# A helical minibinder on a bacterial nucleotidyl transferase domain

The surface covered by this binder was built mainly from a helix rich in aromatic side chains, with charged residues set among them and strands and another helix nearby. It belonged to a bacterial polymerase nucleotidyl transferase domain-containing protein, and the 94-residue minibinder met it with two helices and a loop. All structures and binding outcomes described here came from computational prediction, not measurement.

Target sequence: MIELKALLKQRFSEEIEKVILYGSRVIGDADEYSDYDILIVLKHDYDWQYKYLIQDVCWEIDYKYDVLTDVKIISLKELHSLRGKQPYIQNALENGVLI

Starting binder sequence: SKEEIKRLKRILRILKNGYRELKEDVLAENGSIDEEDEKEILSEFKERIEWLLSGGINLSKKEIELLKKVFKKFPVTSLKSLEEAIEYLEKLAQ

This is the structural model for those sequences.
């Protein structure tokens, strides 16, 4: 996961507020084939094309290290809206590991 | 093959995420999806597919062929057809 953060920072550094690992990999329930649940918080609003570009970087890590990332993207503005109140967002913010 | 499964999962995630986002935006705005909303979702989904096929992200030749094959089998003409396309990919990726 250190390489994922570095690659995201290299390509999107000014846009990324934080990157959070959450879910089974943090709780310790994960097996060898479990997904890496990743929440990416962006400083600014985004369009759907920008989301695909970010997700594509995550897929580069998937290919290189033979892992499965499940990537969710939310802006700071959305965190203060109903989208930010969703259970998986709150779990990531409360129990996730900043990477 | 392992690489083949990875391509299936990449395309599956792209389609599922796009479909879910478009539906959620309409539901948040209107509370339901009527016939005109369905046409808008289909139109925007087609735009995303065309962008992907034109090199919007760096898809491999095999991934582009998979995407074309899926929508040749399940044309973007209804929300049901999109759901069938997603289900087809989910079945193949298992």
């Amino acid at each position: 996961m250190i390489e994922l953060k570095a690659l995201l920072k290299q390509r999107f550094s000014e846009e990324i507020e934080k990157v959070i690992l959450y879910g089974s990999r943090v709780i310790g329930d994960a097996d060898e084939y479990s997904d890496y649940d990743i929440l990416i918080v962006l400083k600014h609003d985004y369009d759907w094309q920008y989301k695909y570009l970010i997700q594509d970087v995550c897929w580069e890590i998937d290919y290189k290290y033979d892992v499965l990332t499940d990537v969710k993207i939310i802006s700071l503005k959305e965190l203060h809206s109903l989208r930010g109140k969703q259970p998986y967002i709150q779990n990531a913010l409360e129990n996730g590991v900043l990477i | 093959s392992k690489e083949e499964i990875k391509r299936l999962k990449r395309i599956l995630r792209i389609l599922k995420n796009g479909y879910r986002e478009l539906k959620e935006d309409v539901l948040a705005e209107n509370g339901s999806i009527d016939e005109e909303d369905e046409k808008e979702i289909l139109s925007e989904f087609k735009e995303r597919i065309e962008w992907l096929l034109s090199g919007g992200i760096n898809l491999s030749k095999k991934e582009i062929e998979l995407l074309k094959k899926v929508f040749k089998k399940f044309p973007v003409t209804s929300l049901k057809s999109l759901e069938e396309a997603i289900e087809y990919l989910e079945k193949l990726a298992q």

Each step applied one or two substitutions to the best design so far and was judged against that design. Substitutions always refer to the binder.

## The start of helix 1 and the loop

The first step was K2Y, at a lysine that formed a salt bridge with the target's D66. Introducing it was predicted to leave binding about the same. The tyrosine hydrogen-bonded to the same aspartate, apparently an even exchange, and the starting design was retained.

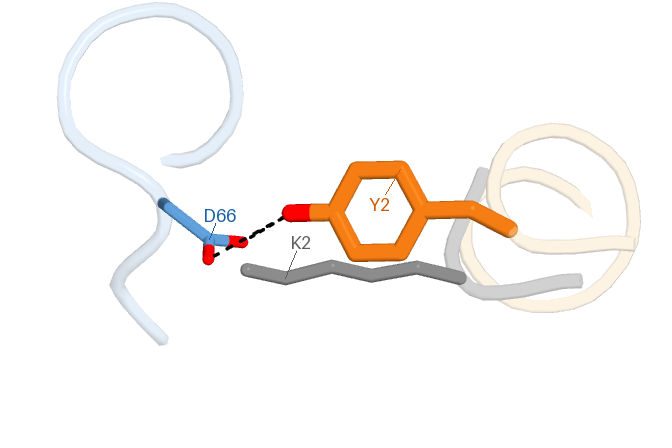
K2Y beside the target's D66, with the old side chain in gray, the new one in orange and target residues in blue. Dashes in these pictures mark polar contacts in a single prediction; the text counts only contacts that most of the models share.

R7F+I57V changed an arginine with no lasting target contact and a loop isoleucine that rested on the target's Y52. The pair was classed as neutral for predicted affinity and was set aside. F7 found no steady partner, while V57 lay against the target's Y52 and D56, and the binder's E3 reached the target's Y63. The smaller branched side chain seemed adequate in this combination.

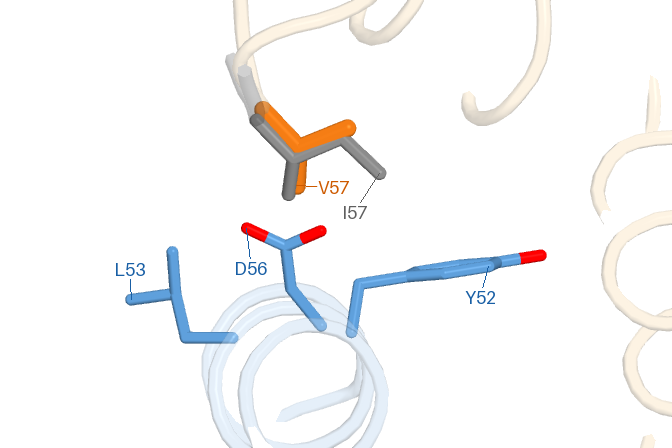
I57V with the target's Y52, L53 and D56.

## Helix 1 along the aromatic face

N17F replaced an asparagine that only grazed the target's Q55. Applied to this binder, it was predicted to benefit binding, and it was carried forward. The pose shifted, and the phenylalanine settled against the target's Y52, Q55 and W59. The binder's I14 also reached that tryptophan, although its R10 left it and its R13 lost a hydrogen bond to the backbone of the target's T69. Covering aromatic surface with a large nonpolar ring probably outweighed those losses.

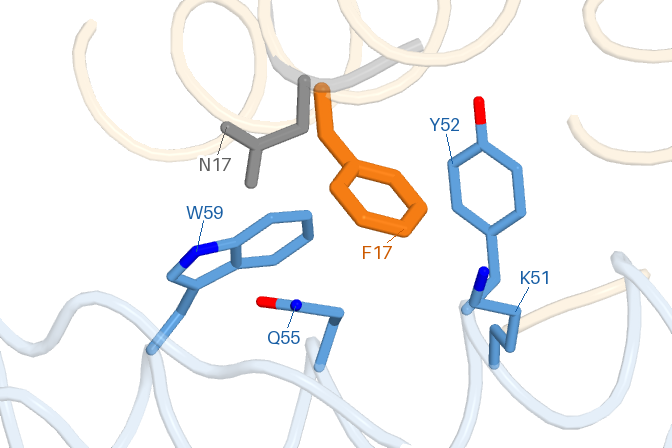
N17F with the target's K51, Y52, Q55 and W59, the old binder laid onto the new pose.

F17Y+R20L added a hydroxyl to that ring and removed an arginine lying near the like charge of the target's K72. Carrying both, the binder was expected to attach about as firmly, and neither was kept. In a shifted pose, Y17 touched the target's K51, Y52 and Q55, while L20 had no steady partner. The binder's R10 and R13 gained contacts as its I14 and I57 lost some, so any relief of repulsion may have been absorbed in the rearrangement.

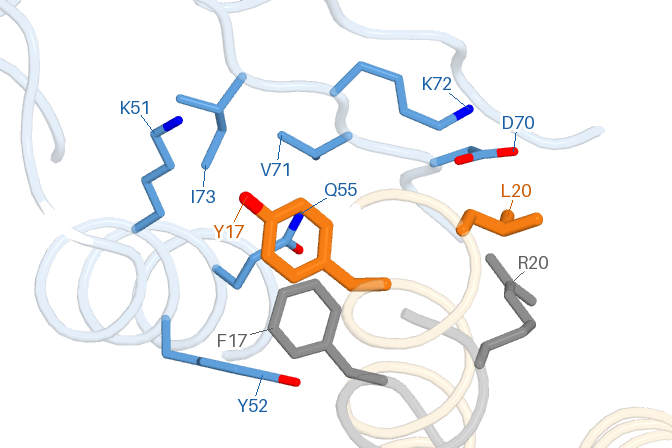
F17Y+R20L with the target's K51, Y52, Q55 and D70 through I73.

K6R altered a lysine that leaned on the target's Y63. Against the best design so far, the variant roughly tied on predicted affinity and was not adopted. Arginine kept the contact, as suited another long, positively charged side chain beside an aromatic ring.

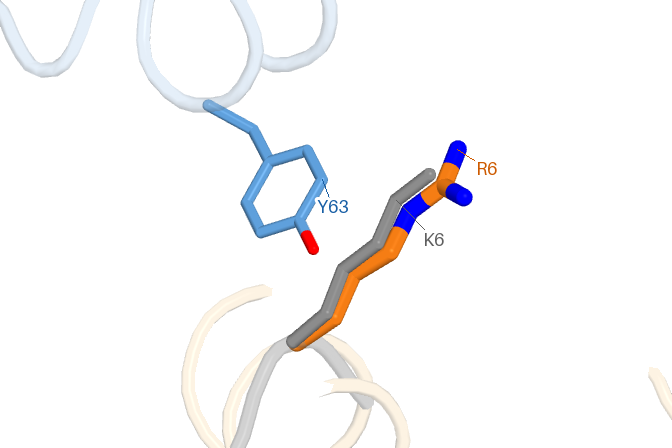
K6R beside the target's Y63.

F17Y was then tried alone, at the phenylalanine lying on the target's Y52, Q55 and W59. The computed call was essentially flat. Tyrosine touched the same residues, suggesting that the ring did the work and the hydroxyl added little. Phenylalanine stayed.

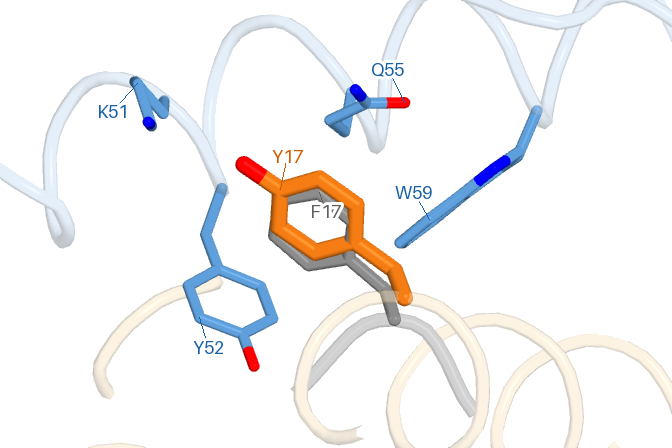
F17Y with the target's K51, Y52, Q55 and W59.

## The far end of helix 1

A28L enlarged an alanine that had no consistent contact with the target. Introducing it was predicted to raise binding by a large margin, and the variant became the best design so far. Leucine nestled against the target's L82, R83 and Q86, probably anchoring this end of the helix on a leucine and the carbon stems of two polar side chains. Contacts changed farther away too: the binder's K6 and R10 took over from its I14 and F17 on the target's W59, and its R13 hydrogen-bonded to the backbone of the target's Q55.

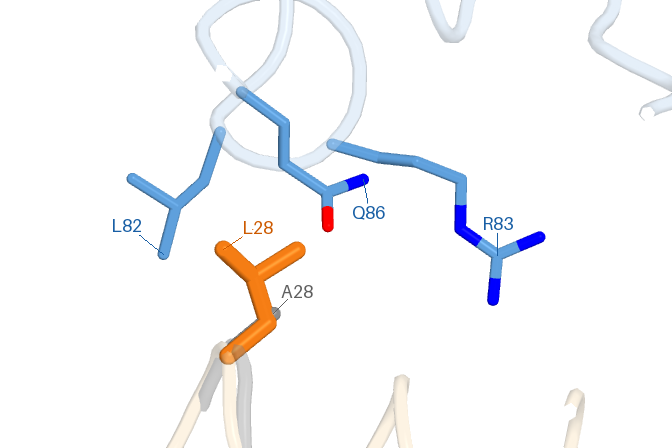
A28L with the target's L82, R83 and Q86, the old binder laid onto the new pose.

L28I exchanged the leucine on the target's L82, R83 and Q86 for its isomer. The model classed the change as affinity-neutral, and leucine was retained. Isoleucine covered the same patch, and the binder's E24 gained a salt bridge with the target's R83. Nonpolar bulk seemed to matter more here than the position of the branch.

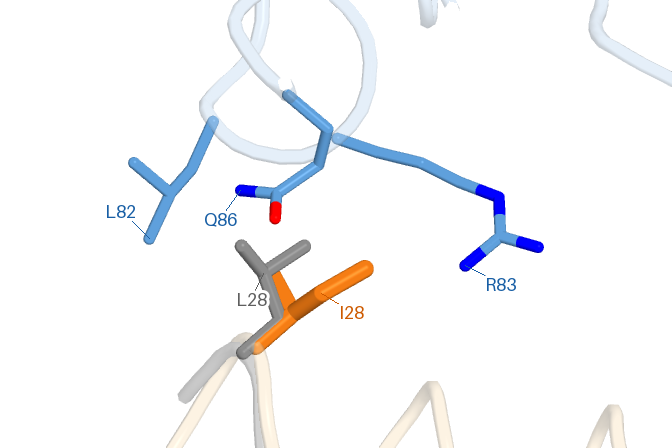
L28I with the target's L82, R83 and Q86.

## Helix 2 and the basic side chains

E47Y replaced a helix 2 glutamate that lay against the target's W48. The substitution was predicted to be severely detrimental to binding and was dropped. The variant could not be placed reliably on the target, so there were no contacts to explain the loss. An extra aromatic ring beside a tryptophan was evidently no assurance of a better fit.

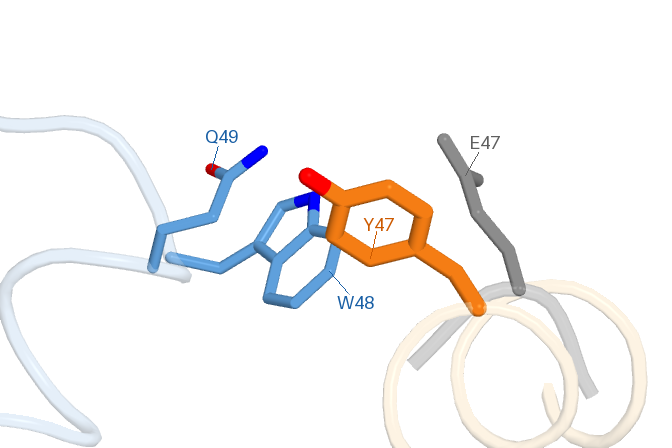
E47Y near the target's W48 and Q49, the variant laid onto the earlier design's pose.

R13N shortened a well-connected arginine, which hydrogen-bonded to the target's Q55 and T69, rested on its C58 and W59, and formed a salt bridge with its D62. With this change the binder was predicted to attach less firmly, and arginine stayed. Of those partners, asparagine kept only W59, on which the binder's I14 and F17 displaced its K6 and R10. The short, neutral amide probably lacked both the reach and the charge for this site.

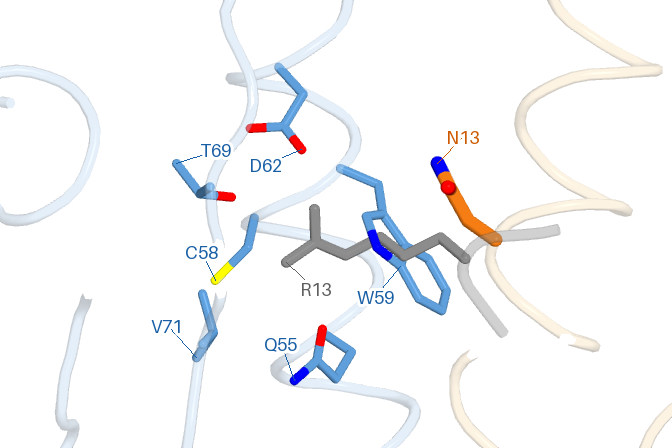
R13N with the target's Q55, C58, W59, D62 and T69.

R48I changed a binder arginine that lay across the target's W48 and Y52 and hydrogen-bonded to the latter. The variant lost to the best design so far on predicted affinity and was discarded. Isoleucine touched both rings but could not make that hydrogen bond, and the binder's K6 and R10 again left the target's W59. The loss suggested that arginine offered more than bulk, perhaps including attraction between its positive charge and the rings.

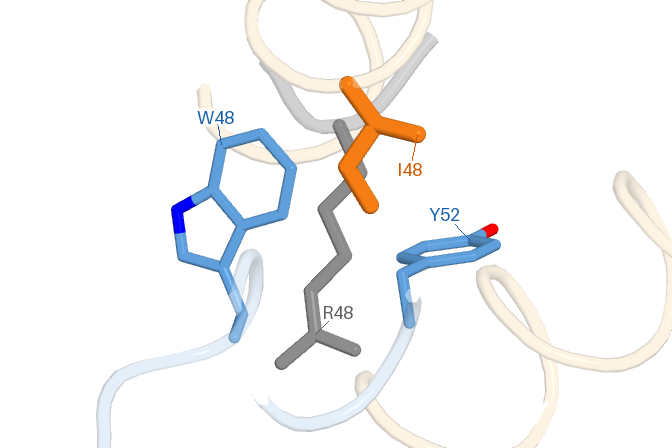
R48I with the target's W48 and Y52.

K6E+E44I reversed the charge of a lysine lying on the target's W59 and Y63, and replaced a glutamate with no steady target contact. Predicted binding was sharply down, and the pair was rejected. E6 kept only the tyrosine contact, I44 remained unengaged, and the binder's R13 lost its hydrogen bonds to the target's Q55. A negative charge near the target's acidic D62 and D66 was a plausible cause, but neither substitution was tested alone.

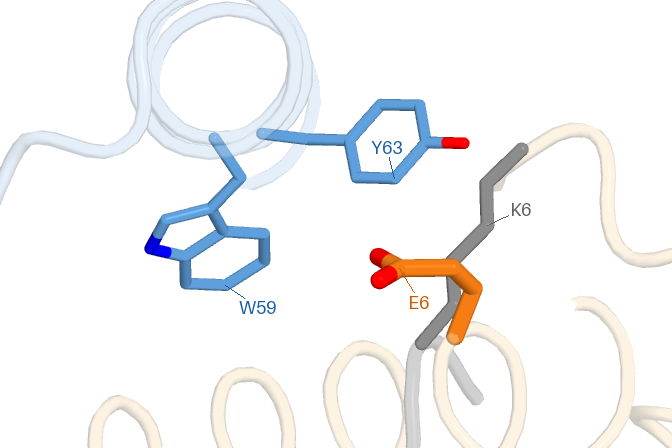
K6E with the target's W59 and Y63.

## Salt bridges and their neighbors

R13K+E21D shortened two side chains while preserving their charges. The arginine had engaged the target's Q55, C58, W59, D62 and T69, and the glutamate had rested on and paired with its K51. Introducing both was predicted to raise binding, and both were carried forward. K13 held all the arginine's partners except Q55, and D21 kept the salt bridge. The binder's F17 now reached the target's I73, while its R20 and E24 gained salt bridges with the target's D70 and R83, respectively. The shorter pair may have let the helix seat better, though the credit could not be divided between them.

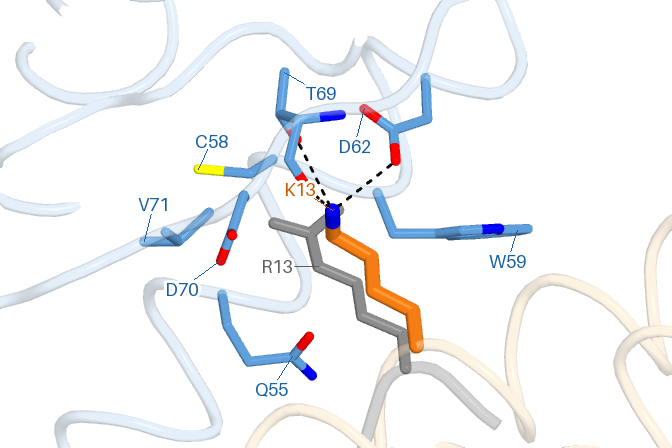
R13K with the target's Q55, C58, W59, D62, T69 and D70.

K13R+L28E restored arginine where lysine met the target's C58, W59, D62 and T69, and put a charge in place of the leucine on its L82, R83 and Q86. The pair was classed as strongly reducing predicted affinity and was not kept. R13 retained only the target's W59 and D62, and E28 merely hydrogen-bonded to its Q86. Since arginine had served in earlier designs, loss of the nonpolar anchor was the likelier cause, although this step did not isolate it.

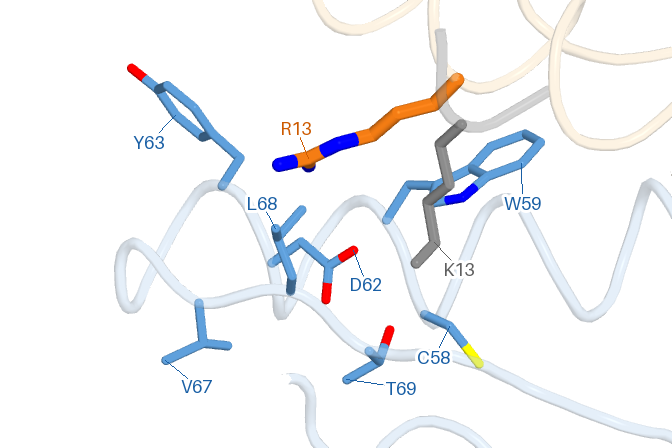
K13R with the target's C58, W59, D62, Y63 and T69.

D25E+E47M lengthened an aspartate paired with the target's R83 and replaced the glutamate on its W48. Together they were predicted to be highly detrimental to binding, and both were dropped. No dependable pose emerged to show why. The echo of E47Y cast suspicion on removing that glutamate, without clearing D25E.

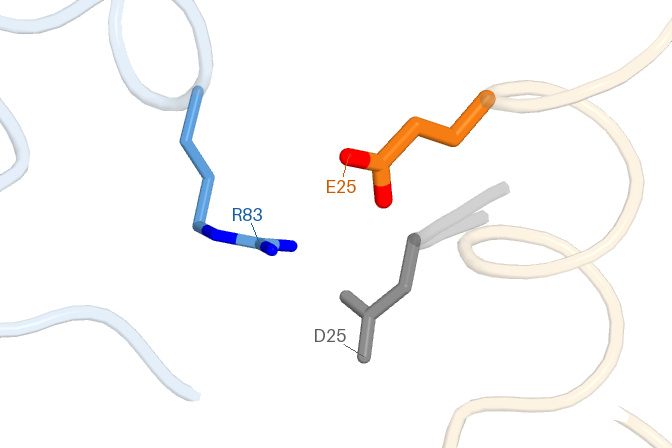
D25E near the target's R83, the variant laid onto the earlier design's pose.

## The loop and the polar contacts of helix 1

I57F enlarged the loop isoleucine lying against the target's Y52 and D56. Carrying it, the binder was expected to attach less firmly, so isoleucine stayed. The ring kept those contacts and added the target's L53, but the binder's K6 and R10 slipped off the target's W59 and its K13 off the target's C58. Extra bulk in the loop may have nudged helix 1 out of position.

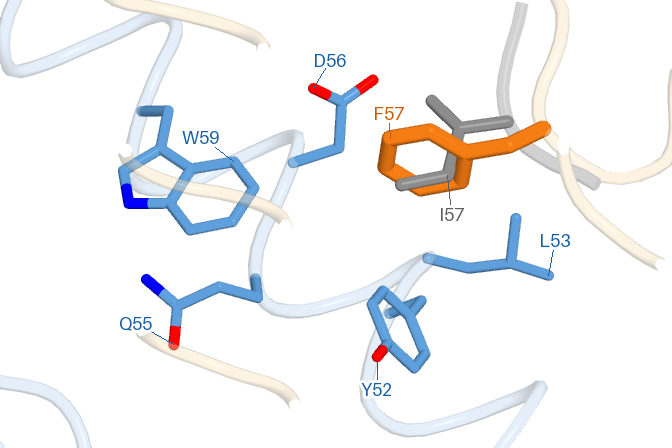
I57F with the target's Y52, L53, Q55, D56 and W59.

R10Y replaced an arginine that formed a salt bridge with the target's D56 and rested on its W59. The variant about tied with the best design so far on predicted affinity and was not taken up. Tyrosine lay against both residues and hydrogen-bonded to the aspartate. This apparently made up for the missing charge and for contacts lost by the binder's K6, I14 and I57.

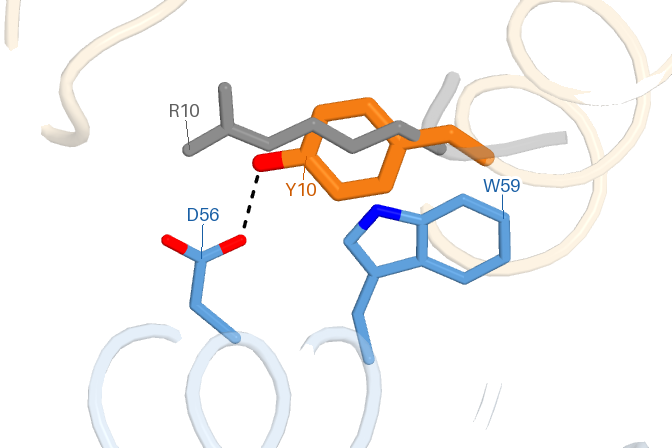
R10Y with the target's D56 and W59.

E24V removed a glutamate that formed salt bridges with the target's K72 and R83, and both touched and hydrogen-bonded to its Q86 and Y88. The computed call was that binding went down, and glutamate was retained. Valine only brushed the target's R83 and Q86. A short hydrocarbon probably could not replace a carboxylate held between two positive charges.

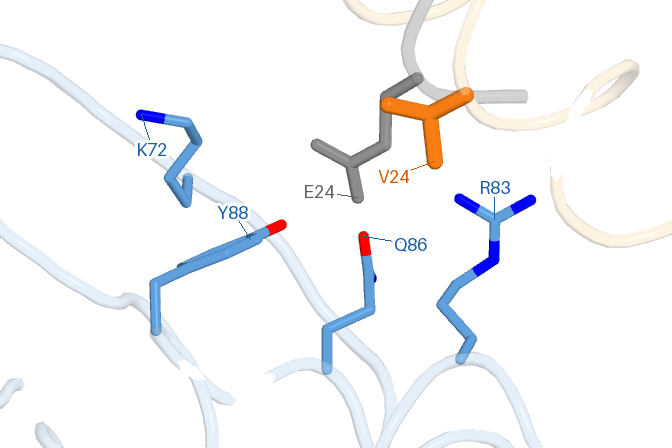
E24V with the target's K72, R83, Q86 and Y88.

D21W+I57N replaced the aspartate paired with the target's K51 and the isoleucine on its Y52 and D56. Introducing the pair was predicted to lower binding greatly, and it was rejected. W21 spread over the target's W48, K51 and Y52 without a salt bridge, N57 kept the isoleucine's partners, and the binder's L28 lost the target's L82. The missing charge, a more polar loop or a disturbed anchor could each have contributed.

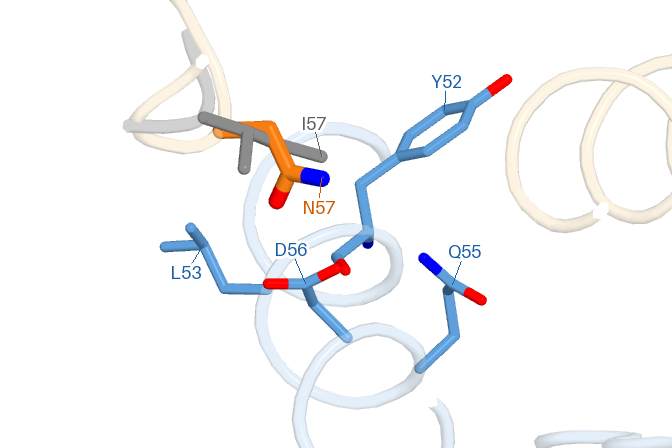
I57N with the target's Y52, L53, Q55 and D56.

## The whole interface

The best design overall carried R13K+N17F+E21D+A28L. Its predicted binding was far better than that of the start, and its interface was modelled with confidence.

Final binder sequence: SKEEIKRLKRILKILKFGYRDLKEDVLLENGSIDEEDEKEILSEFKERIEWLLSGGINLSKKEIELLKKVFKKFPVTSLKSLEEAIEYLEKLAQ

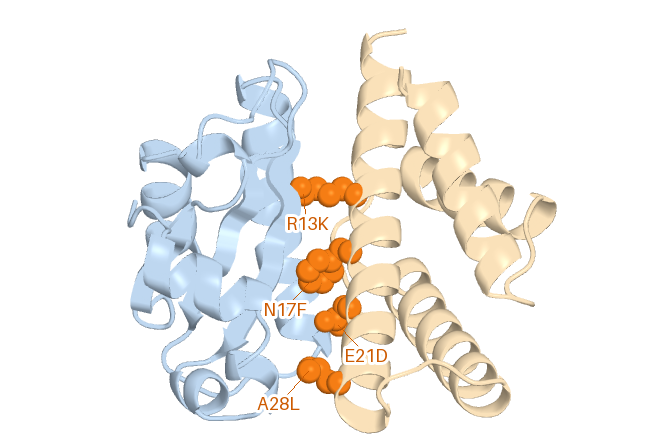
The final complex, with the target in pale blue, the binder in pale orange and the side chains that differ from the start as orange spheres.

The predictions favored two nonpolar anchors on binder helix 1: an aromatic ring at position 17, against the target's Y52 and Q55, and leucine or isoleucine at 28, against its L82, R83 and Q86. Around these they favored complementary charges. Binder position 13 called for a long basic side chain reaching the target's D62 and T69, and 24 for glutamate between its K72 and R83. The best design also paired the binder's D21 and D25 with the target's K51 and R83. Position 6 accepted lysine or arginine, and 10 accepted arginine or tyrosine.

Over the target's W48 and Y52, the predictions favored keeping the binder's E47 and R48, with a modest branched side chain at 57. The binder's W51 also lay there but was never varied. The changes to avoid were a short neutral residue at 13, valine at 24, tyrosine at 47, isoleucine at 48 and phenylalanine at 57. Acidic residues at 6 or 28 and tryptophan at 21 also looked unfavorable, though they were tried only alongside other substitutions.